# Stepwise mutation of a minibinder against a peptidyl-prolyl cis-trans isomerase

The target is a peptidyl-prolyl cis-trans isomerase from Pseudomonadota.

Target sequence: MKTRLFAMALCFAGITHAQAAAAASSPITKLEVIDVKAGNGKVATTGSTVTVHYTGWLYDAKADKNHGTQFDSSVGKTPFSFPLGAKRVIKGWDAGVAGMKTGGKRTLIIPAEMAYGARGAGNVIPPDAPLVFDVELLDVK

Starting binder sequence: MKSEDELAKELKELMKKKVEEHFKKKEEEPPSRLLVMIIVRQFLEKYYSKGTSEEIKEKFKEFLKEYLKKQ

Modelled complex:
């Protein structure tokens, strides 16, 4: 049985502590865009249809290049095409691919909120998972 | 027997249609095209060697039905 006084005190301390602990377990708070190779072709702008190769990993702070478990790659397969800025991919991709030039490569370190959030994605992407993608821009139409 | 990549394209289109229809009824945003492709590839990694293309498509339709129940 909870009381108004007990619930209020526990609510402030418990909620604040739980939220701080959750924030500490998710260290990535903003999109980080690392240019690995500058391209020399067309620039990917909002409204373009872009074609990429990518590899995606769960973020792991302790791993080299933050590469945790790899969950997907298009390398060696049909490249992936999408309309940029149209919310057809995660927010981190729409933001992180914009401005790339054809032939370019970027590493994107994406906070969960710009990826699949608290829901995750089935049994592939866990809840609150930051992601790492290597993306190569192959074509802009 | 279609290649794994060719079958992935077919399953992606099948899933895209069913997912878009399902989420339209709920007036919610469907999963991204990227997520659809990830799910299809994960399915094929498990099942591609387990039958003919037609048998794999039928298994995928059953998988997709269960996936959508949870959405």
């Amino acid at each position: 049985m909870k009381t108004r006084l007990f619930a209020m005190a526990l609510c402030f301390a418990g909620i604040t502590h739980a939220q701080a602990a959750a924030a500490a377990s998710s260290p990535i708070t903003k999109l980080e865009v690392i240019d690995v190779k500058a391209g020399n072709g067309k620039v990917a702008t909002t409204g373009s249809t872009v074609t990429v190769h990518y590899t995606g990993w769960l973020y792991d702070a302790k791993a080299d290049k933050n590469h945790g478990t790899q969950f997907d790659s298009s390398v060696g397969k049909t490249p992936f095409s999408f309309p940029l800025g149209a919310k057809r991919v995660i927010k981190g991709w729409d933001a992180g691919v914009a401005g790339m030039k054809t032939g370019g490569k970027r590493t994107l370190i994406i906070p969960a909120e710009m990826a699949y959030g608290a829901r995750g994605a089935g049994n592939v992407i866990p809840p609150d998972a930051p992601l790492v993608f290597d993306v190569e821009l192959l074509d802009v139409k | 027997m279609k290649s794994e990549d060719e079958l992935a394209k077919e399953l992606k289109e099948l899933m895209k249609k069913k997912v878009e229809e399902h989420f339209k009824k709920k007036e919610e945003e469907p999963p991204s095209r990227l997520l659809v492709m990830i799910i299809v590839r994960q399915f094929l990694e498990k099942y591609y060697s387990k039958g003919t293309s037609e048998e794999i498509k039928e298994k995928f339709k059953e998988f997709l039905k269960e996936y959508l129940k949870k959405q």

All binding outcomes are computed from the interfaces of predicted structures; nothing is measured.

## 1. D5A

The D5A variant, set against the starting sequence, is predicted to be a weaker binder. In binder helix 1, D5 rests against target loop residues K77 and T78 and hydrogen bonds to both the backbone and side chain of T78. An alanine side chain can form neither bond, a likely cause of the loss, although the variant cannot be placed reliably on the target.

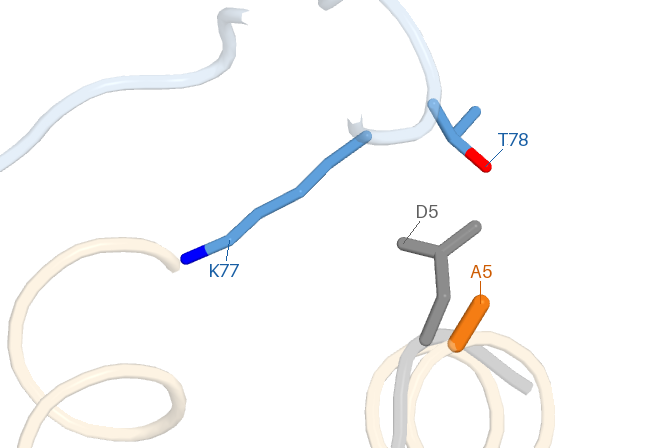
D5A, superimposed on the parent pose beside target K77 and T78, with the old side chain in gray, the new one in orange and target residues in blue. Each close-up shows one of several predicted models, with close polar atoms joined by dashes; only those that persist from model to model count as bonds in the text.

## 2. D5E

Predicted binding after D5E is reduced. Glutamate keeps the charge but adds a methylene, which suggests that the bonds to target T78 depend on the shorter reach of aspartate. The variant's modelled position is too uncertain to confirm this, and D5 stays.

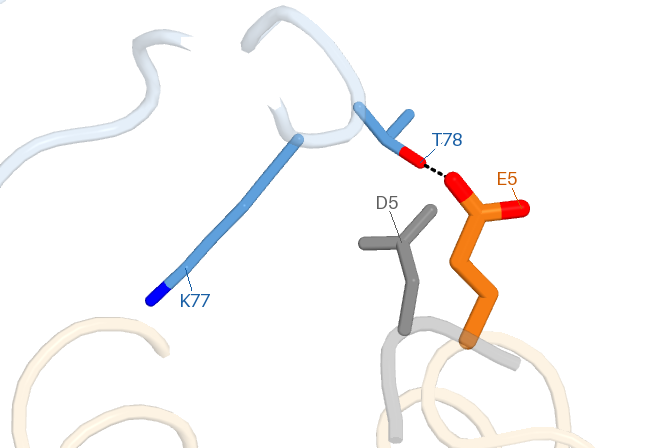
D5E beside target K77 and T78.

## 3. R33L

Carrying R33L, the binder is greatly improved in predicted binding. In helix 2, R33 lies against target F80 and R88, bringing two positive charges together. Leucine keeps both contacts and the main-chain hydrogen bond to R88, and probably helps by replacing that repulsion with nonpolar packing.

Elsewhere, binder E20 gains a salt bridge to target R88, binder S32 gains a hydrogen bond to target Y116, and binder L34 exchanges target F80 for I90. This variant becomes the parent sequence.

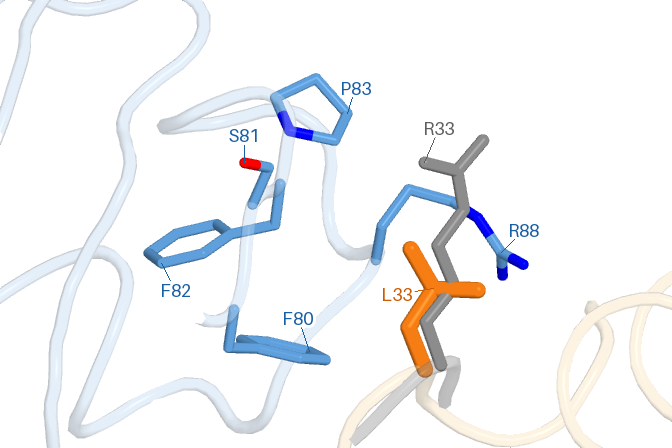
R33L with target F80, S81, F82, P83 and R88.

## 4. P30W and L34I

P30W and L34I together send computed binding far below that of the parent sequence. Binder P30, in a loop, only grazes target R88, whereas L34 in helix 2 sits in a pocket formed by target Y54, I90, W93 and F133. The variant has no dependable modelled arrangement. Replacing a rigid proline with a bulky tryptophan may disturb the loop, or β-branching may fit the pocket poorly, but the effects cannot be separated. Neither mutation is kept.

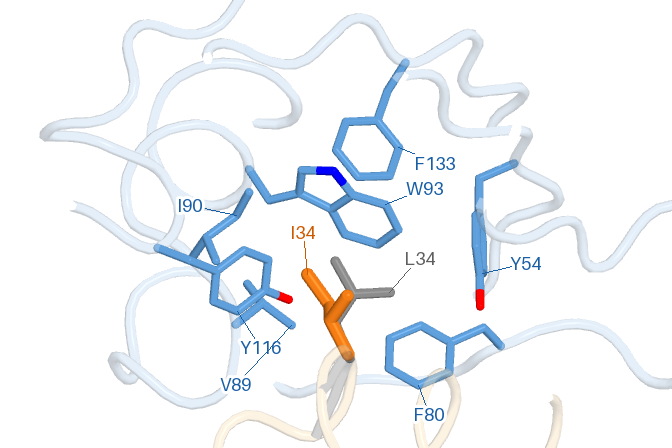
L34I, superimposed on the parent pose, among target residues including Y54, I90, W93 and F133.

## 5. M37F

With M37F, predicted binding suffers severely. Binder M37, in helix 2, makes only glancing contact with target Y54 and F80. A rigid ring may suit this space less well than flexible methionine, but the variant's placement is uncertain, so no contact establishes the cause. M37 is retained.

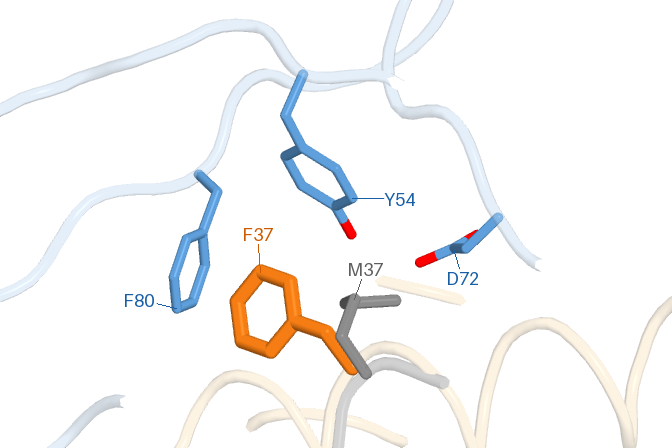
M37F near target Y54, D72 and F80.

## 6. K12Y

The K12Y variant's predicted affinity is higher than that of the parent sequence. K12, in binder helix 1, has no persistent partner on the target, whereas tyrosine reaches target F80. Binder L33 loses its own contact with F80, so the new aromatic packing appears to more than compensate. K12Y is carried forward.

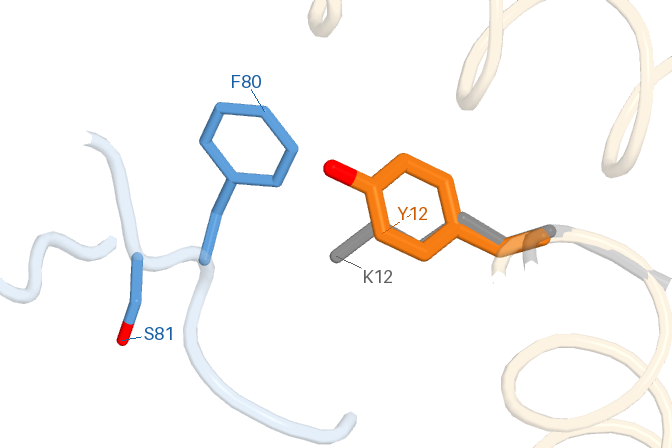
K12Y beside target F80 and S81.

## 7. D5N and I38V

The variant with D5N and I38V is modelled as a weaker binder than the parent sequence. Asparagine still touches target K77 and bonds to the T78 backbone, but loses the packing and side-chain hydrogen bond with T78. In helix 2, the smaller valine keeps target D72 and trades F71 for V124, while binder L33 regains target F80. Either mutation could account for the decline, and both are dropped.

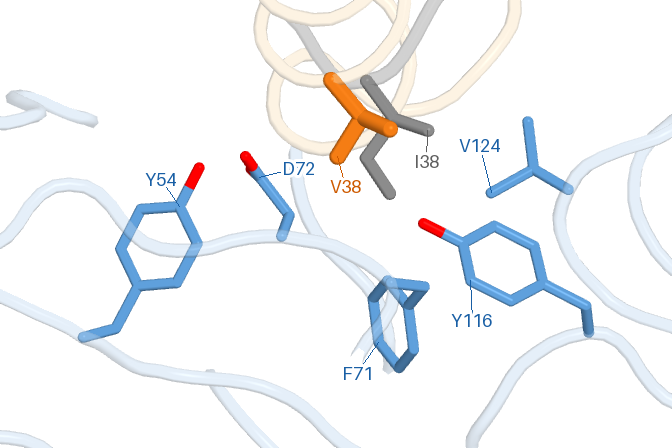
I38V with target Y54, F71, D72, Y116 and V124.

## 8. L33D

Binding after L33D is predicted to be reduced. Aspartate preserves the packing and main-chain hydrogen bond with target R88 and even adds a salt bridge to it. Binder L34 and R41 also gain contacts, with target F80 and S74 respectively, although binder K16 now lies near the like-charged R88.

That repulsion, or the cost of stripping water from a carboxylate near F80, may outweigh the gains. An added salt bridge need not improve an interface, and L33 stays.

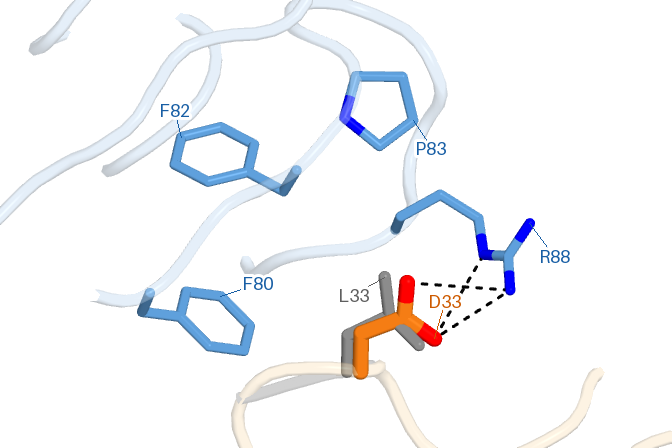
L33D with target F80, F82, P83 and R88.

## 9. L34E and E45K

Carrying L34E and E45K, the binder is improved in computed binding relative to the parent sequence. Glutamate at position 34 keeps target I90 and W93, exchanges Y54 and F133 for F80 and V89, and adds hydrogen bonds to Y116 and the I90 backbone. This largely hydrophobic pocket thus offers polar partners that leucine cannot use. Binder L33 also recovers its contact with target F80.

Position 45, further along helix 2, makes no lasting contact as either residue. The contacts point to L34E, but it is not tested alone, and a longer-range charge effect of E45K remains possible. Both mutations enter the parent sequence.

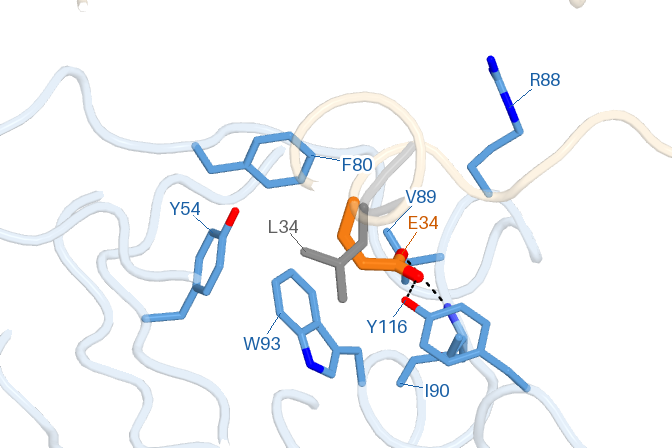
L34E among target residues including F80, V89, I90, W93 and Y116.

## 10. I38Y

I38Y brings predicted binding down from that of the parent sequence. Tyrosine retains the isoleucine contacts with target F71 and D72 and adds V124, while binder L33 loses target F80. The larger ring may shift how helix 2 sits, though the local contacts alone do not explain the loss. I38 is kept.

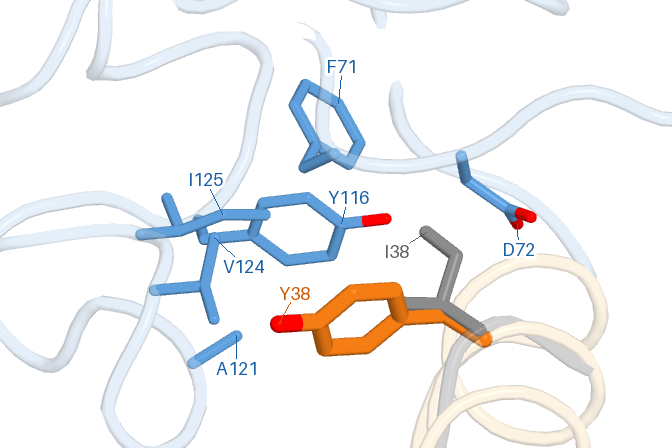
I38Y with target F71, D72, Y116, A121, V124 and I125.

## 11. D5W

With D5W, modelled binding suffers. Tryptophan still lies against target K77 and T78 but forms neither hydrogen bond to T78. Binder K9 also loses T78, binder R41 moves its packing from target K77 to S74, and binder I38 gains target V124. Bulk seems a poor substitute for the polar contacts of aspartate, which remains in place.

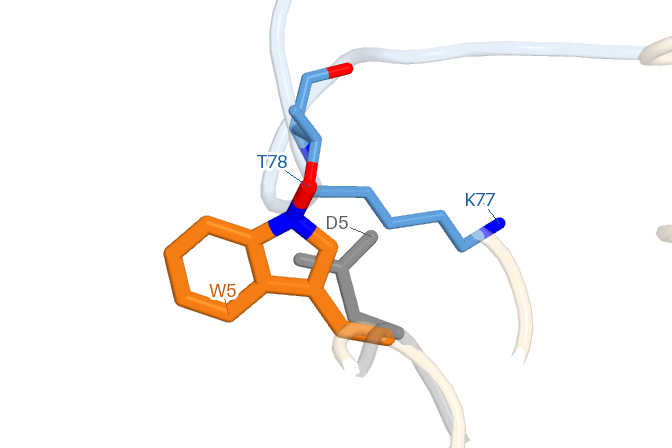
D5W beside target K77 and T78.

## 12. K9S and R41Q

The expected affinity of the variant with K9S and R41Q is lower than that of the parent sequence. Binder R41, in helix 2, forms a salt bridge with target D72 and a hydrogen bond with Y54, and leans on K77 despite their shared charge. Glutamine loses both bonds and only brushes D72 and K77. In helix 1, serine scarcely reaches target T78, against which K9 packs. Both losses plausibly contribute, and neither mutation is retained.

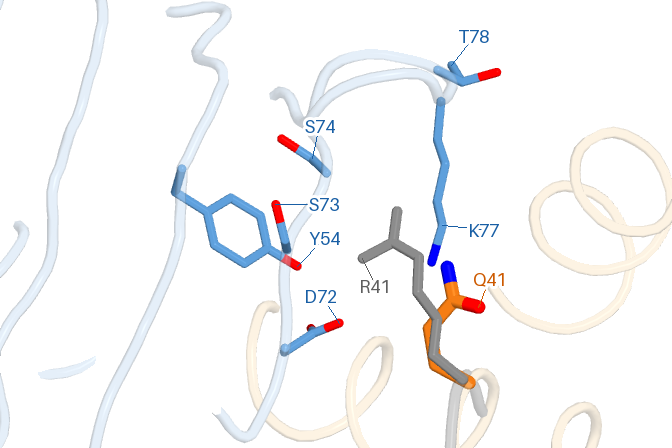
R41Q with target Y54, D72, S73, S74, K77 and T78.

## 13. L33V

The L33V variant, set against the parent sequence, is predicted to be a roughly equivalent binder. Like leucine, valine contacts target F80 and R88 and keeps the main-chain hydrogen bond to R88. An uncharged aliphatic side chain appears to matter more here than its exact shape. The parent sequence keeps L33.

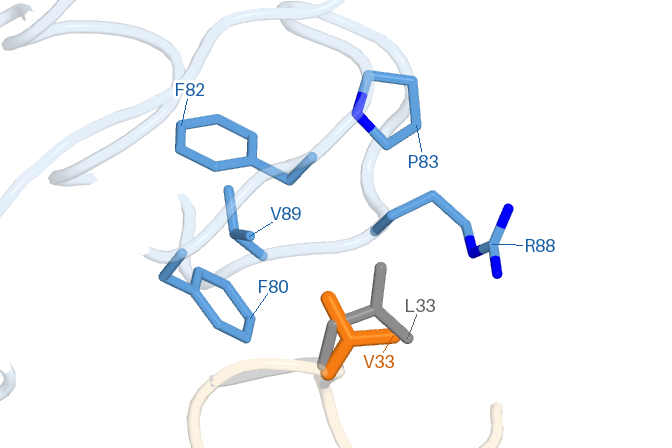
L33V with target F80, F82, P83, R88 and V89.

## 14. R41Y

Computed binding after R41Y is sharply reduced. Tyrosine retains packing against target K77 but loses the D72 salt bridge and the Y54 hydrogen bond, and binder L33 parts from target F80. This single mutation suggests that the polar bonds of arginine are worth much more than relief from the nearby charge of K77. R41 stays.

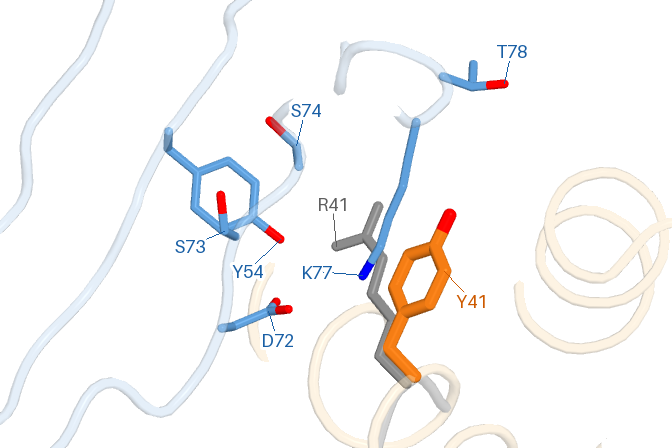
R41Y with target Y54, D72, S73, S74, K77 and T78.

## 15. E20K and M37F

Carrying E20K and M37F, the binder is impaired in predicted binding. In helix 1, E20K removes the salt bridge to target R88 and leaves lysine without a regular partner. M37 packs against target F80 in the current parent sequence, and phenylalanine does the same without adding a contact. M37F alone is unfavorable in step 5, but on a different parent, so its share here is unclear. Both mutations are discarded.

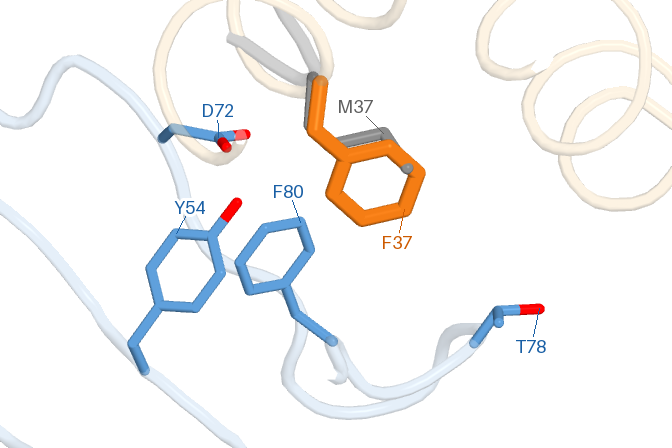
M37F near target Y54, D72, T78 and F80.

## 16. M37D and R41V

M37D and R41V together take modelled binding far below that of the parent sequence. Valine is too short and nonpolar to replace the bonds of arginine to target D72 and Y54. Aspartate at position 37 keeps target F80 and makes its own hydrogen bond to Y54, but places a negative charge near D72. Binder K9 also loses target T78. The pair probably turns an attraction to D72 into a repulsion, and it is not carried forward.

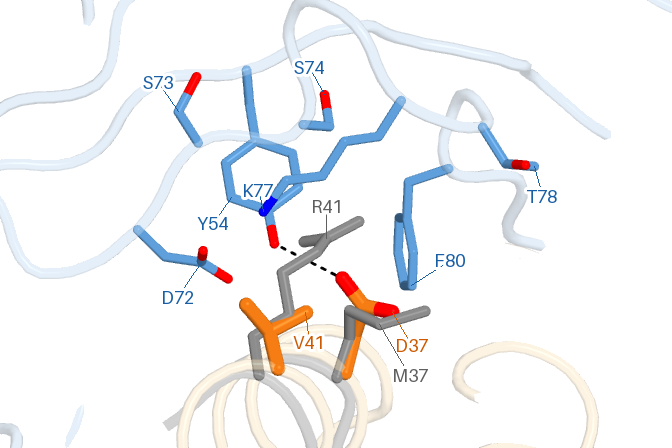
R41V and M37D with target residues including Y54, D72, K77 and F80.

## 17. L35I and R41K

With L35I and R41K, predicted binding suffers greatly. In helix 2, isoleucine keeps the contacts of L35 with target Y116 and A121. Lysine preserves the salt bridge to target D72 and bonds to the S73 backbone, but loses the Y54 hydrogen bond and the K77 contact. Binder E34 gains packing against target Y116, while binder K9 loses target T78 and binder Q42 loses its hydrogen bond to the target F71 backbone.

Positive charge alone may not replace the branched guanidinium group of arginine, although β-branching at position 35 could also be costly. Neither mutation is kept.

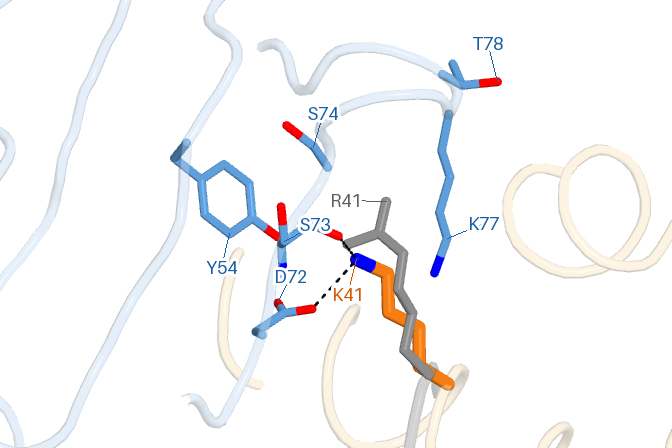
R41K with target Y54, D72, S73, S74, K77 and T78.

## Final design

The best design is the variant from step 9, which carries K12Y, R33L, L34E and E45K. It has a confidently modelled interface and is predicted to bind far better than the starting sequence.

Final binder sequence: MKSEDELAKELYELMKKKVEEHFKKKEEEPPSLELVMIIVRQFLKKYYSKGTSEEIKEKFKEFLKEYLKKQ

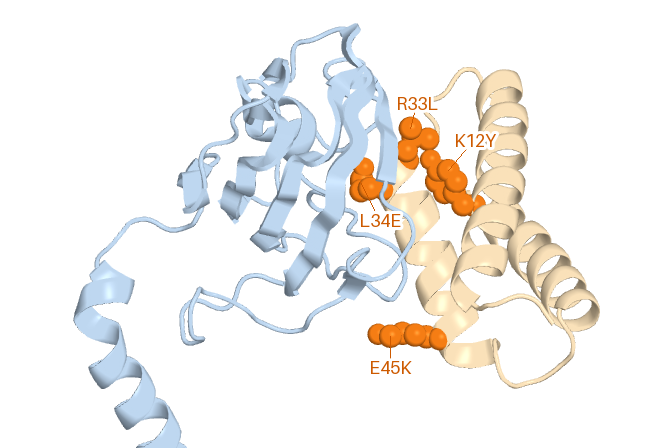
The final complex, with the target in pale blue, the binder in pale orange and side chains that differ from the start as orange spheres.

## What the predictions favor

Binder helix 2 carries most of the interface. The predictions favor leucine or valine at position 33, beside target F80 and R88, and arginine at 41, linking target D72 and Y54. Glutamate at 34, tested only alongside K45, is favored in the pocket, where it bonds to target Y116 and the I90 backbone. Methionine at 37 and isoleucine at 38 are preferred among the variants tried, while L35 and Q42 make contacts whose value is not isolated.

In binder helix 1, the predictions favor aspartate at 5 for hydrogen bonding to target T78 and tyrosine at 12 for packing against target F80. K9, against target T78, and E20, paired with target R88, appear worth keeping, though each is changed only in a double mutant.

The predictions disfavor either charge at binder position 33, aromatic rings at 37 or 38, the combination of P30W and L34I, and every tested variant that replaces D5 or R41, even those that preserve the charge.